User: How does a helix grip a site where oily side chains lie among charged ones? My target is a DNA-binding WGR domain protein from Zhihengliuella, possibly just one domain of it.

Target: MAIIRTFRRNDDGSLDFREAWYESYEDDTLGQFVVNHGAVGHTSTTKDVKDVDEETGASLLAAFEAQCAEDGYAEIPVEQQFWAIAQWPAKTAGAYAERLRDTAVQVLTGHLAWRGLGTIERTSFGTGTLNLHILTPDAKKVVPALKAAVREHDLDLAKLRIGVAPYSEPTVLKQKHPSPPKPFSID

Starting minibinder: SKSDLEEVKFIVALMVALLKPQVKKAKRKLGLKIAVEITVEVDENFNVKLEIEIEESNGPKAKIFKIIAKAKVKEAKKEIKQYIKDFLSQ

This is the structural model for those sequences.
């Protein structure tokens, strides 16, 4: 399933997004077309067109792409994006650490998607840490969104650390949470 | 407003995208290989222009297709106008 994601930078510096996909129902010639759109960092609006075949889904995707381009939306190259690392204390290779990882991935994937704030690209374990590696178009808005998600879903906000780096300079991680900033490492 | 116009144009584009495969399927059922183009415009006053252009072709199947395609376009235009009316009355 391919998702088309496009963004538009407004004059005030805010970022709007539109994304869409077609997905078939299991063992069916029909499926649904879904559009999700809004302002990056804010809860989005979803619309779907149900019970359409793949040919109709393709027609809808093409119209979506054309209208987005006309309205000034475009893909953001990864070189203009940022890494955000959500980090917790966790021992490597244990049942607790794996449950924490799975819970954090589940919680943050949905929260970020609803706000156009990006995707979890991978997870890693450092020395006593769990790291979720998020690729985001908006480093300023991703930090408060991660904190809100953690607070709202019974993840440990008091132990959460967040670091940010430009996509092209991943070793230049700067701690954005908690304050005051300290050296931030995923190793 | 500009925000309202953007939203309406977006939804209308999707409604026209629903129409296009219906017209293509009607053409295929009749074995025709003629060019068909459907265009839509929504202006700043929310007026809708939905048109179909069909490559000239002779024969009974081409005549039947033109009747079917134009009827589908007329129905879609009514649905689009109703959507806009509902949107603006919110």
């Amino acid at each position: 399933m391919a998702i088309i994601r496009t963004f538009r930078r407004n004059d005030d510096g805010s970022l709007d997004f539109r994304e869409a996909w077609y997905e078939s129902y299991e063992d069916d010639t029909l499926g649904q077309f879904v559009v999700n759109h809004g302002a990056v960092g804010h809860t989005s609006t979803t619309k779907d067109v149900k019970d359409v075949d793949e040919e109709t889904g393709a027609s809808l995707l093409a119209a979506f792409e054309a209208q987005c381009a006309e309205d000034g939306y475009a893909e953001i190259p990864v070189e203009q994006q940022f890494w955000a690392i959500a980090q917790w204390p966790a021992k490597t290779a244990g049942a607790y650490a794996e449950r924490l990882r799975d819970t954090a991935v589940q919680v943050l994937t949905g929260h970020l998607a609803w706000r156009g704030l990006g995707t979890i690209e991978r997870t890693s374990f450092g020395t006593g840490t769990l790291n979720l590696h998020i690729l985001t178009p908006d480093a300023k808005k991703v930090v408060p969104a991660l904190k809100a998600a953690v607070r709202e879903h019974d993840l440990d906000l008091a132990k959460l650390r967040i670091g940010v780096a430009p996509y092209s300079e991943p070793t230049v991680l700067k701690q954005k949470h908690p304050s005051p900033p300290k050296p931030f490492s995923i190793d | 407003s500009k925000s309202d116009l953007e939203e309406v144009k977006f939804i209308v584009a999707l409604m026209v995208a629903l129409l296009k495969p219906q017209v293509k399927k009607a053409k295929r059922k009749l074995g025709l290989k003629i060019a068909v183009e459907i265009t839509v415009e929504v202006d700043e006053n929310f007026n809708v222009k939905l048109e179909i252009e069909i490559e000239e072709s002779n024969g009974p199947k081409a005549k039947i297709f033109k009747i079917i395609a134009k009827a589908k376009v007329k129905e879609a235009k009514k649905e689009i106008k109703q959507y806009i009316k509902d949107f603006l009355s919110q």

Advisor: It has to cover the oily surface while accommodating the charges. Initially, the binder's first helix sets Phe10, Leu14 and Leu18 against target residues including Phe33, Val35, Leu60 and Phe64, with salt bridges on either side. All structures and binding effects here are computed, not measured.

User: What does F10M+R28H do to complex formation?

Advisor: It is predicted to be strongly disfavoured. Binder Phe10 lay against target Arg18, Val35, Phe64 and Gln67, while binder Arg28 paired with target Glu55. The variant cannot be placed reliably. Methionine is more flexible and histidine mostly uncharged, so either change could be responsible.

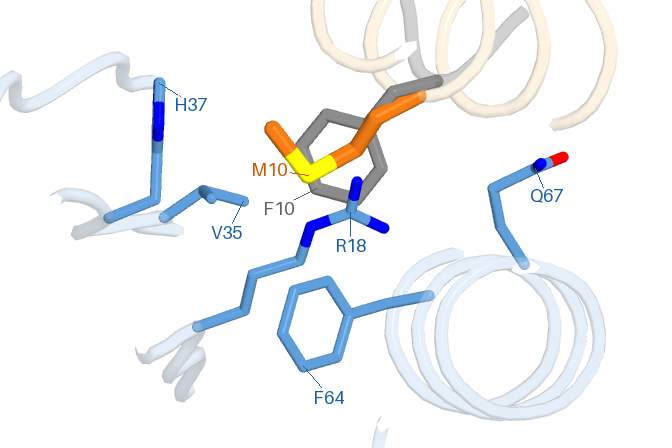
F10M near target Arg18, Val35, Phe64 and Gln67, with the old side chain gray, the new one orange and target residues blue. Only one of the repeated predictions is pictured each time, with dashes for its possible hydrogen bonds; the text counts only contacts that most of the models share.

User: Is A13W+K25R going to bind worse?

Advisor: Yes, far worse in the prediction, with no dependable pose. Binder Ala13 only grazed target Ala63 and Gln67, and Lys25 paired with target Asp53. Arginine keeps that charge, so I suspect crowding by tryptophan, though neither change is isolated.

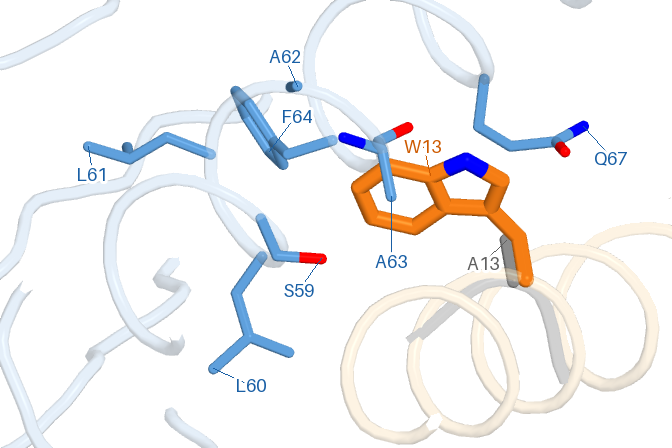
A13W laid onto the earlier design's pose, near target Leu60, Ala63, Phe64 and Gln67.

User: So if I introduce F10L+L18I, does binding go down?

Advisor: No, predicted binding goes up, and this becomes the working design. Binder Leu10 keeps target Arg18 and Gln67 but gives up Val35 and Phe64, which binder Leu14 now reaches. Residue 18 shifts from target Leu60 to Val49, and binder Glu6 escapes the like charge of target Asp71. The helix may settle better, but the credit belongs to the pair.

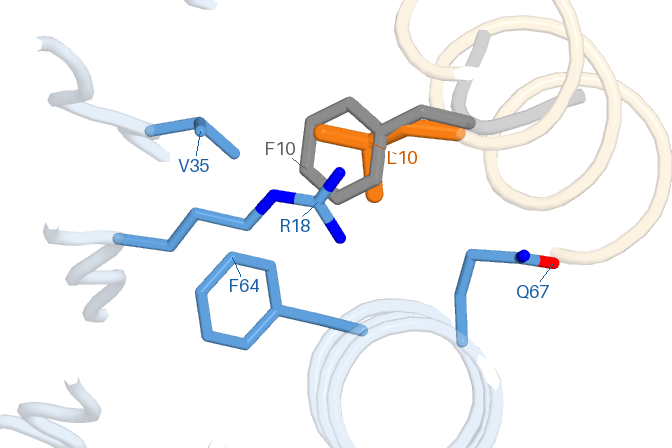
F10L beside target Arg18, Val35, Phe64 and Gln67.

User: How does Y83F affect complex formation?

Advisor: It is predicted to be essentially unaffected, so the working design stands. Binder residue 83, in the second helix, makes no lasting target contact with or without its hydroxyl.

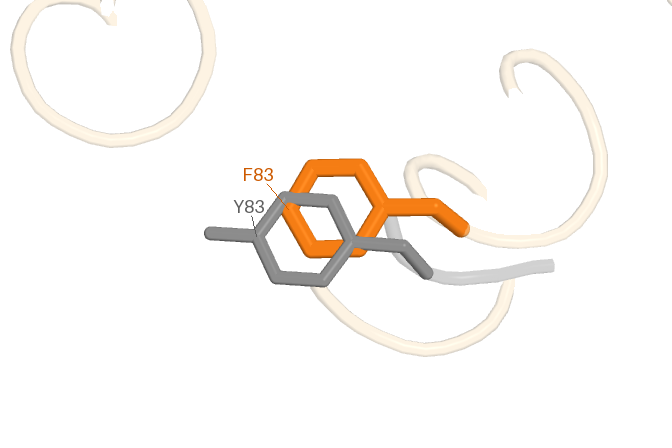
Y83F, with no target residue close enough to draw.

User: Will I11Q+A17P bind worse?

Advisor: Yes, much worse, as modelled. Binder Ile11 rested against target Lys47, which glutamine hardly reaches. Pro17 touches target Ser59, Leu60 and Ala63 but loses alanine's backbone hydrogen bond to Ser59. Further along, binder Pro21 leaves target Glu55 and Ser59, and Lys25 loses target Asp53. Proline may distort the helix, though glutamine could contribute.

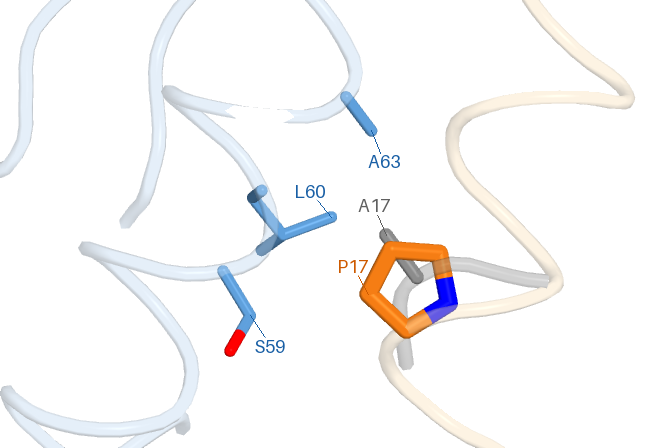
A17P beside target Ser59, Leu60 and Ala63.

User: If I introduce I11V+P21T, does binding drop?

Advisor: No, it is expected to rise, and both changes enter the working design. Binder Val11 keeps the contact with target Lys47. Thr21 lies against target Glu55 and Thr56, as proline did, and adds a hydrogen bond to Ser59, while binder Ile18 moves from target Val49 to Leu60. The new hydroxyl plausibly helps, but its effect is not separated from valine's.

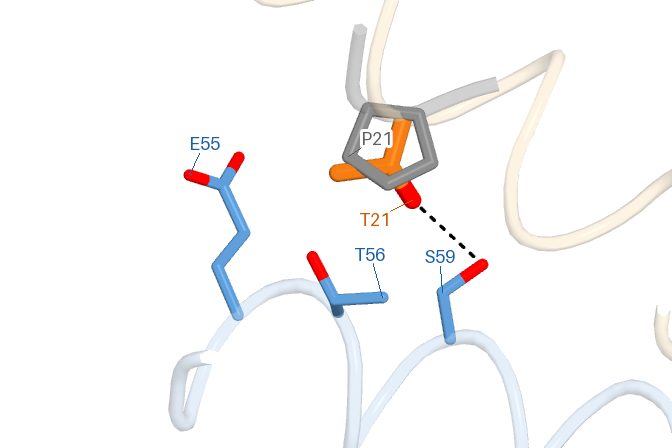
P21T beside target Glu55, Thr56 and Ser59.

User: What happens to complex formation with E7R?

Advisor: It is predicted to be heavily disfavoured. Binder Glu7 formed a salt bridge with target Lys47, whereas arginine merely brushes target His37. Binder Val11 loses Lys47 too. A positive charge probably suits that lysine poorly.

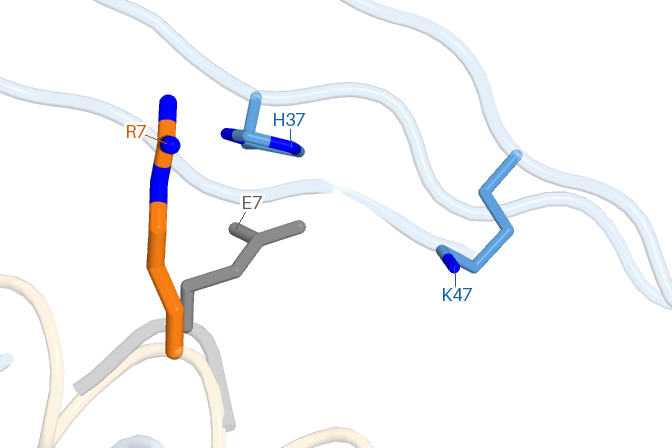
E7R near target His37 and Lys47.

User: Is A17F+K25Y going to bind worse?

Advisor: Yes, predicted binding is far worse, and no trustworthy pose emerges. Binder Ala17 sat against target Leu60, its backbone bonded to Ser59, which may leave no room for a ring. Tyrosine also removes the charge that paired binder Lys25 with target Asp53.

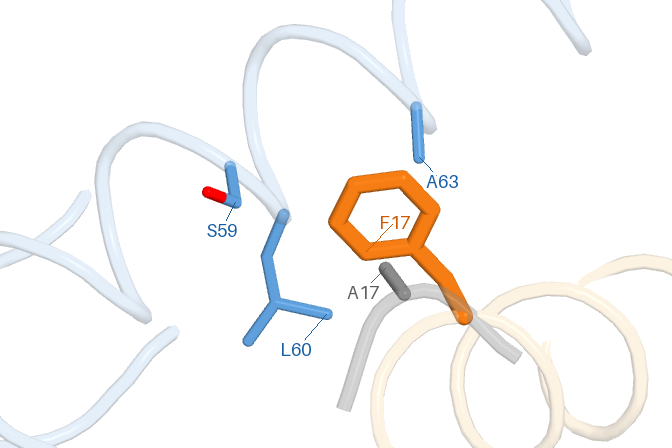
A17F beside target Ser59, Leu60 and Ala63.

User: Does binding go down with E6A?

Advisor: Yes, it is predicted to drop. Binder Glu6 formed a salt bridge with target Arg8, while alanine only skims target Arg18 and Asp71. As this change comes alone, the lost charge pair is the likely cause.

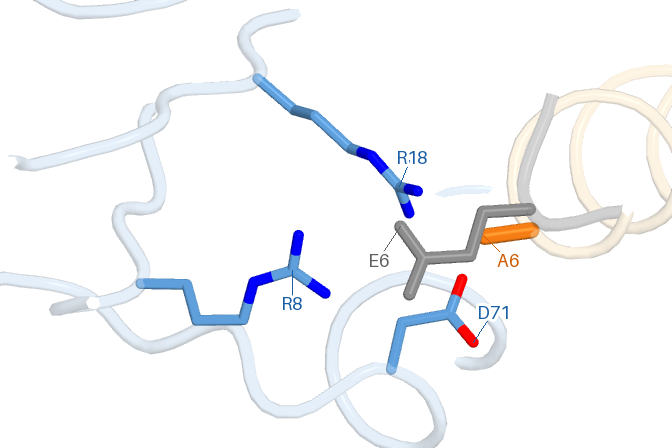
E6A near target Arg8, Arg18 and Asp71.

User: What would K9M+K25P mean for complex formation?

Advisor: The prediction goes strongly against it. Binder residue 9 is marginal either way, just reaching target Gln67, but Pro25 forfeits the bridge to target Asp53. Binder Ala17 loses its Ser59 bond and Leu60 contact, and Thr21 leaves target Glu55. New contacts from binder Glu7 to target His37 and Leu10 to Phe64 do not compensate. Proline is the likelier cause, perhaps by bending the helix.

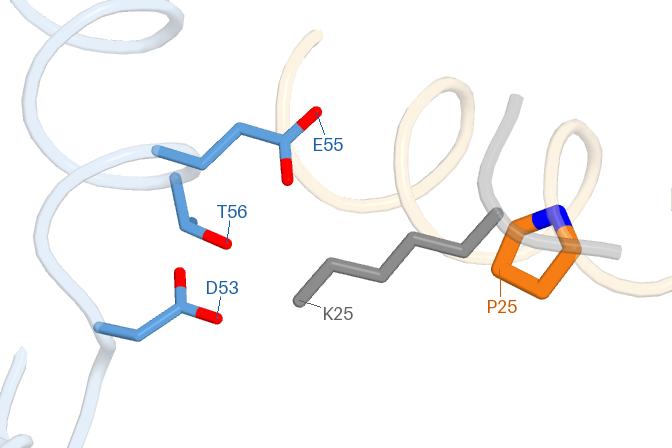
K25P near target Asp53, Glu55 and Thr56.

User: Will K24Q bind worse?

Advisor: No, about equally in the prediction, and the working design keeps lysine. Binder Lys24 only glanced off target Glu55, so little seems lost when glutamine makes no stable contact.

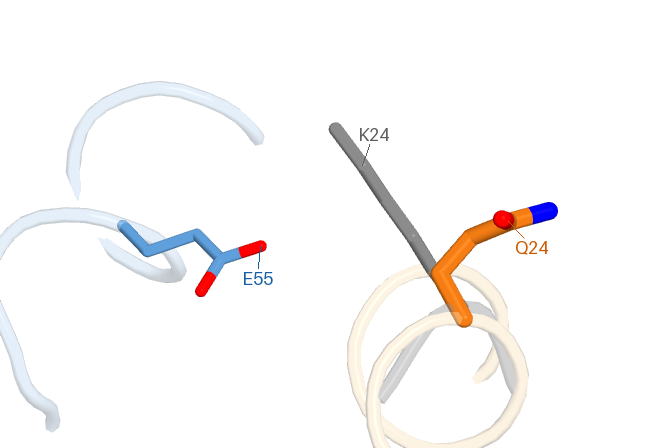
K24Q near target Glu55.

User: If I introduce L14Q+A17Y, does binding fall?

Advisor: Yes, computed binding falls sharply, leaving the pose uncertain. Binder Leu14 nestled among target Phe33, Leu60 and Phe64, an oily setting for a polar amide. Tyrosine puts bulk where binder Ala17 approached target Ser59 and Leu60. Either could explain it.

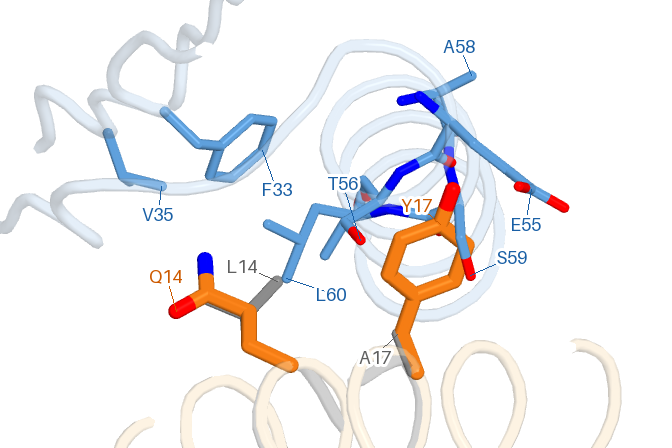
L14Q+A17Y laid onto the earlier design's pose, near target Phe33, Val35, Ser59 and Leu60.

User: How does complex formation respond to A13L+I18M?

Advisor: It is predicted to be greatly disfavoured, with no reliable placement. In the working design, binder Ala13 touches target Gln67 and Ile18 meets target Leu60. This second enlargement of residue 13 again suggests tight space, but flexible methionine might also fit poorly.

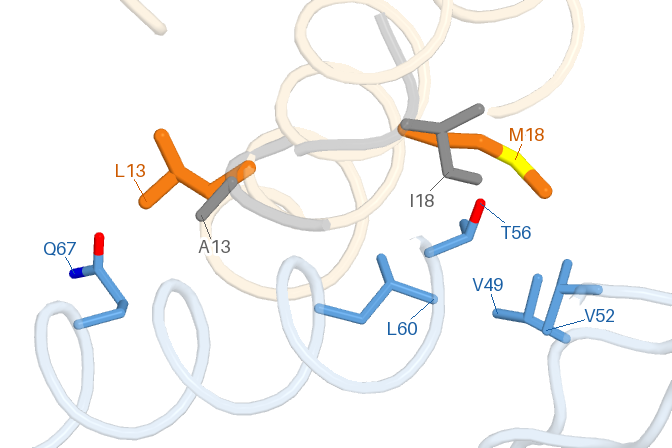
I18M+A13L near target Val49, Thr56, Leu60 and Gln67.

User: Is E7W going to bind worse?

Advisor: No, it is predicted to bind better and becomes the working design. The binder trades its Glu7 salt bridge for a ring lying against target Val35, His37 and Lys47. Binder Leu10 gains target Phe64, while Ala13 leaves Gln67. Broad surface coverage apparently outweighs the charge pair, and unlike arginine, tryptophan brings no positive charge toward Lys47.

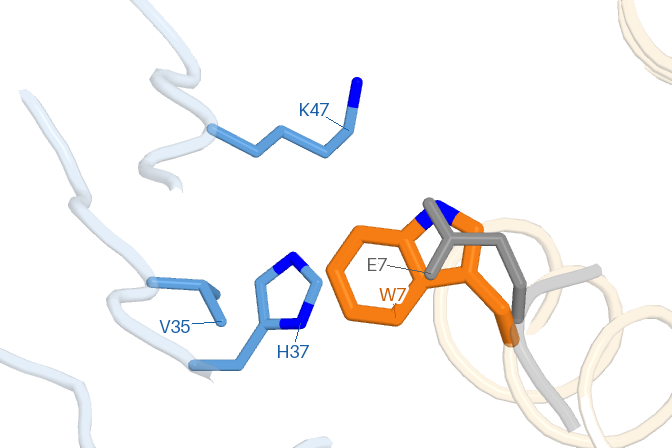
E7W beside target Val35, His37 and Lys47.

User: Does S3E lower binding?

Advisor: No, predicted binding holds steady, and serine stays. Near the start of the binder's first helix, neither side chain keeps contact with the target.

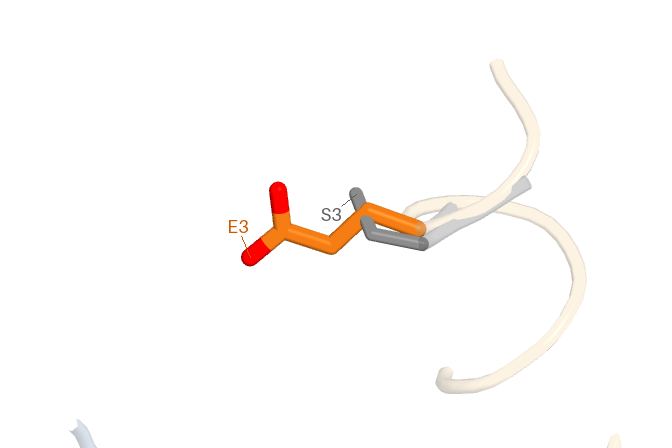
S3E, with no target residue near enough to show.

User: What does W7L+R28K do to complex formation?

Advisor: It is predicted to be strongly disfavoured. Binder Leu7 scarcely reaches target His37, abandoning Val35 and Lys47. Lys28 preserves arginine's bridge to target Glu55, so losing the ring is the more probable cause.

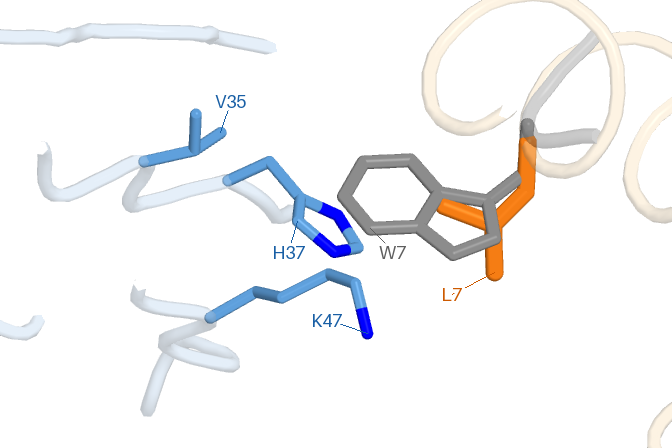
W7L near target Val35, His37 and Lys47.

User: Which design is best overall?

Advisor: The one carrying E7W+F10L+I11V+L18I+P21T, predicted to bind far better than the start, with a confidently modelled interface.

Final sequence: SKSDLEWVKLVVALMVAILKTQVKKAKRKLGLKIAVEITVEVDENFNVKLEIEIEESNGPKAKIFKIIAKAKVKEAKKEIKQYIKDFLSQ

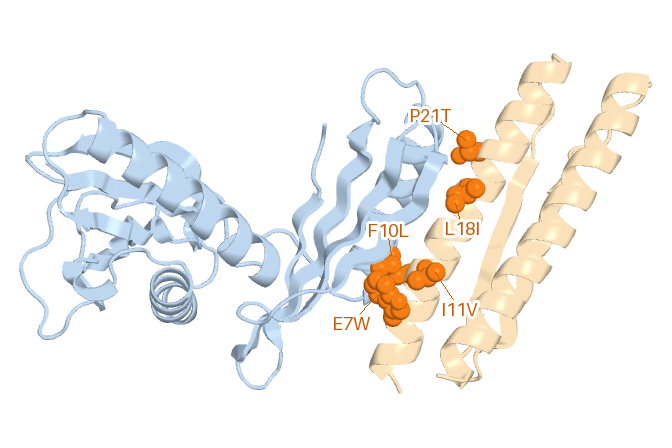
The final complex, with the target pale blue, the binder pale orange and side chains that differ from the start as orange spheres.

User: What does this target want from a binder?

Advisor: The predictions favour a helix with a nonpolar centre: Leu10, Leu14 and Ile18 covering target Phe33, Leu60 and Phe64 between them, and Val11 against target Lys47. They favour a broad aromatic side chain at binder position 7, over target Val35, His37 and Lys47. Target Ser59 takes hydrogen bonds from the binder's Ala17 backbone and from Thr21.

At the edges, they favour an acid at binder position 6 for target Arg8, and positive side chains at 25 and 28 for target Asp53 and Glu55. Binder Lys24 also bridges to Glu55 in the final model, although replacing it earlier mattered little, as did the changes at 3 and 83.

They argue against arginine at binder position 7 and removing the acid at 6. More tentatively, since these changes came in pairs, they argue against bulk at 13 or 17, a polar residue at 14, and proline at 17 or 25.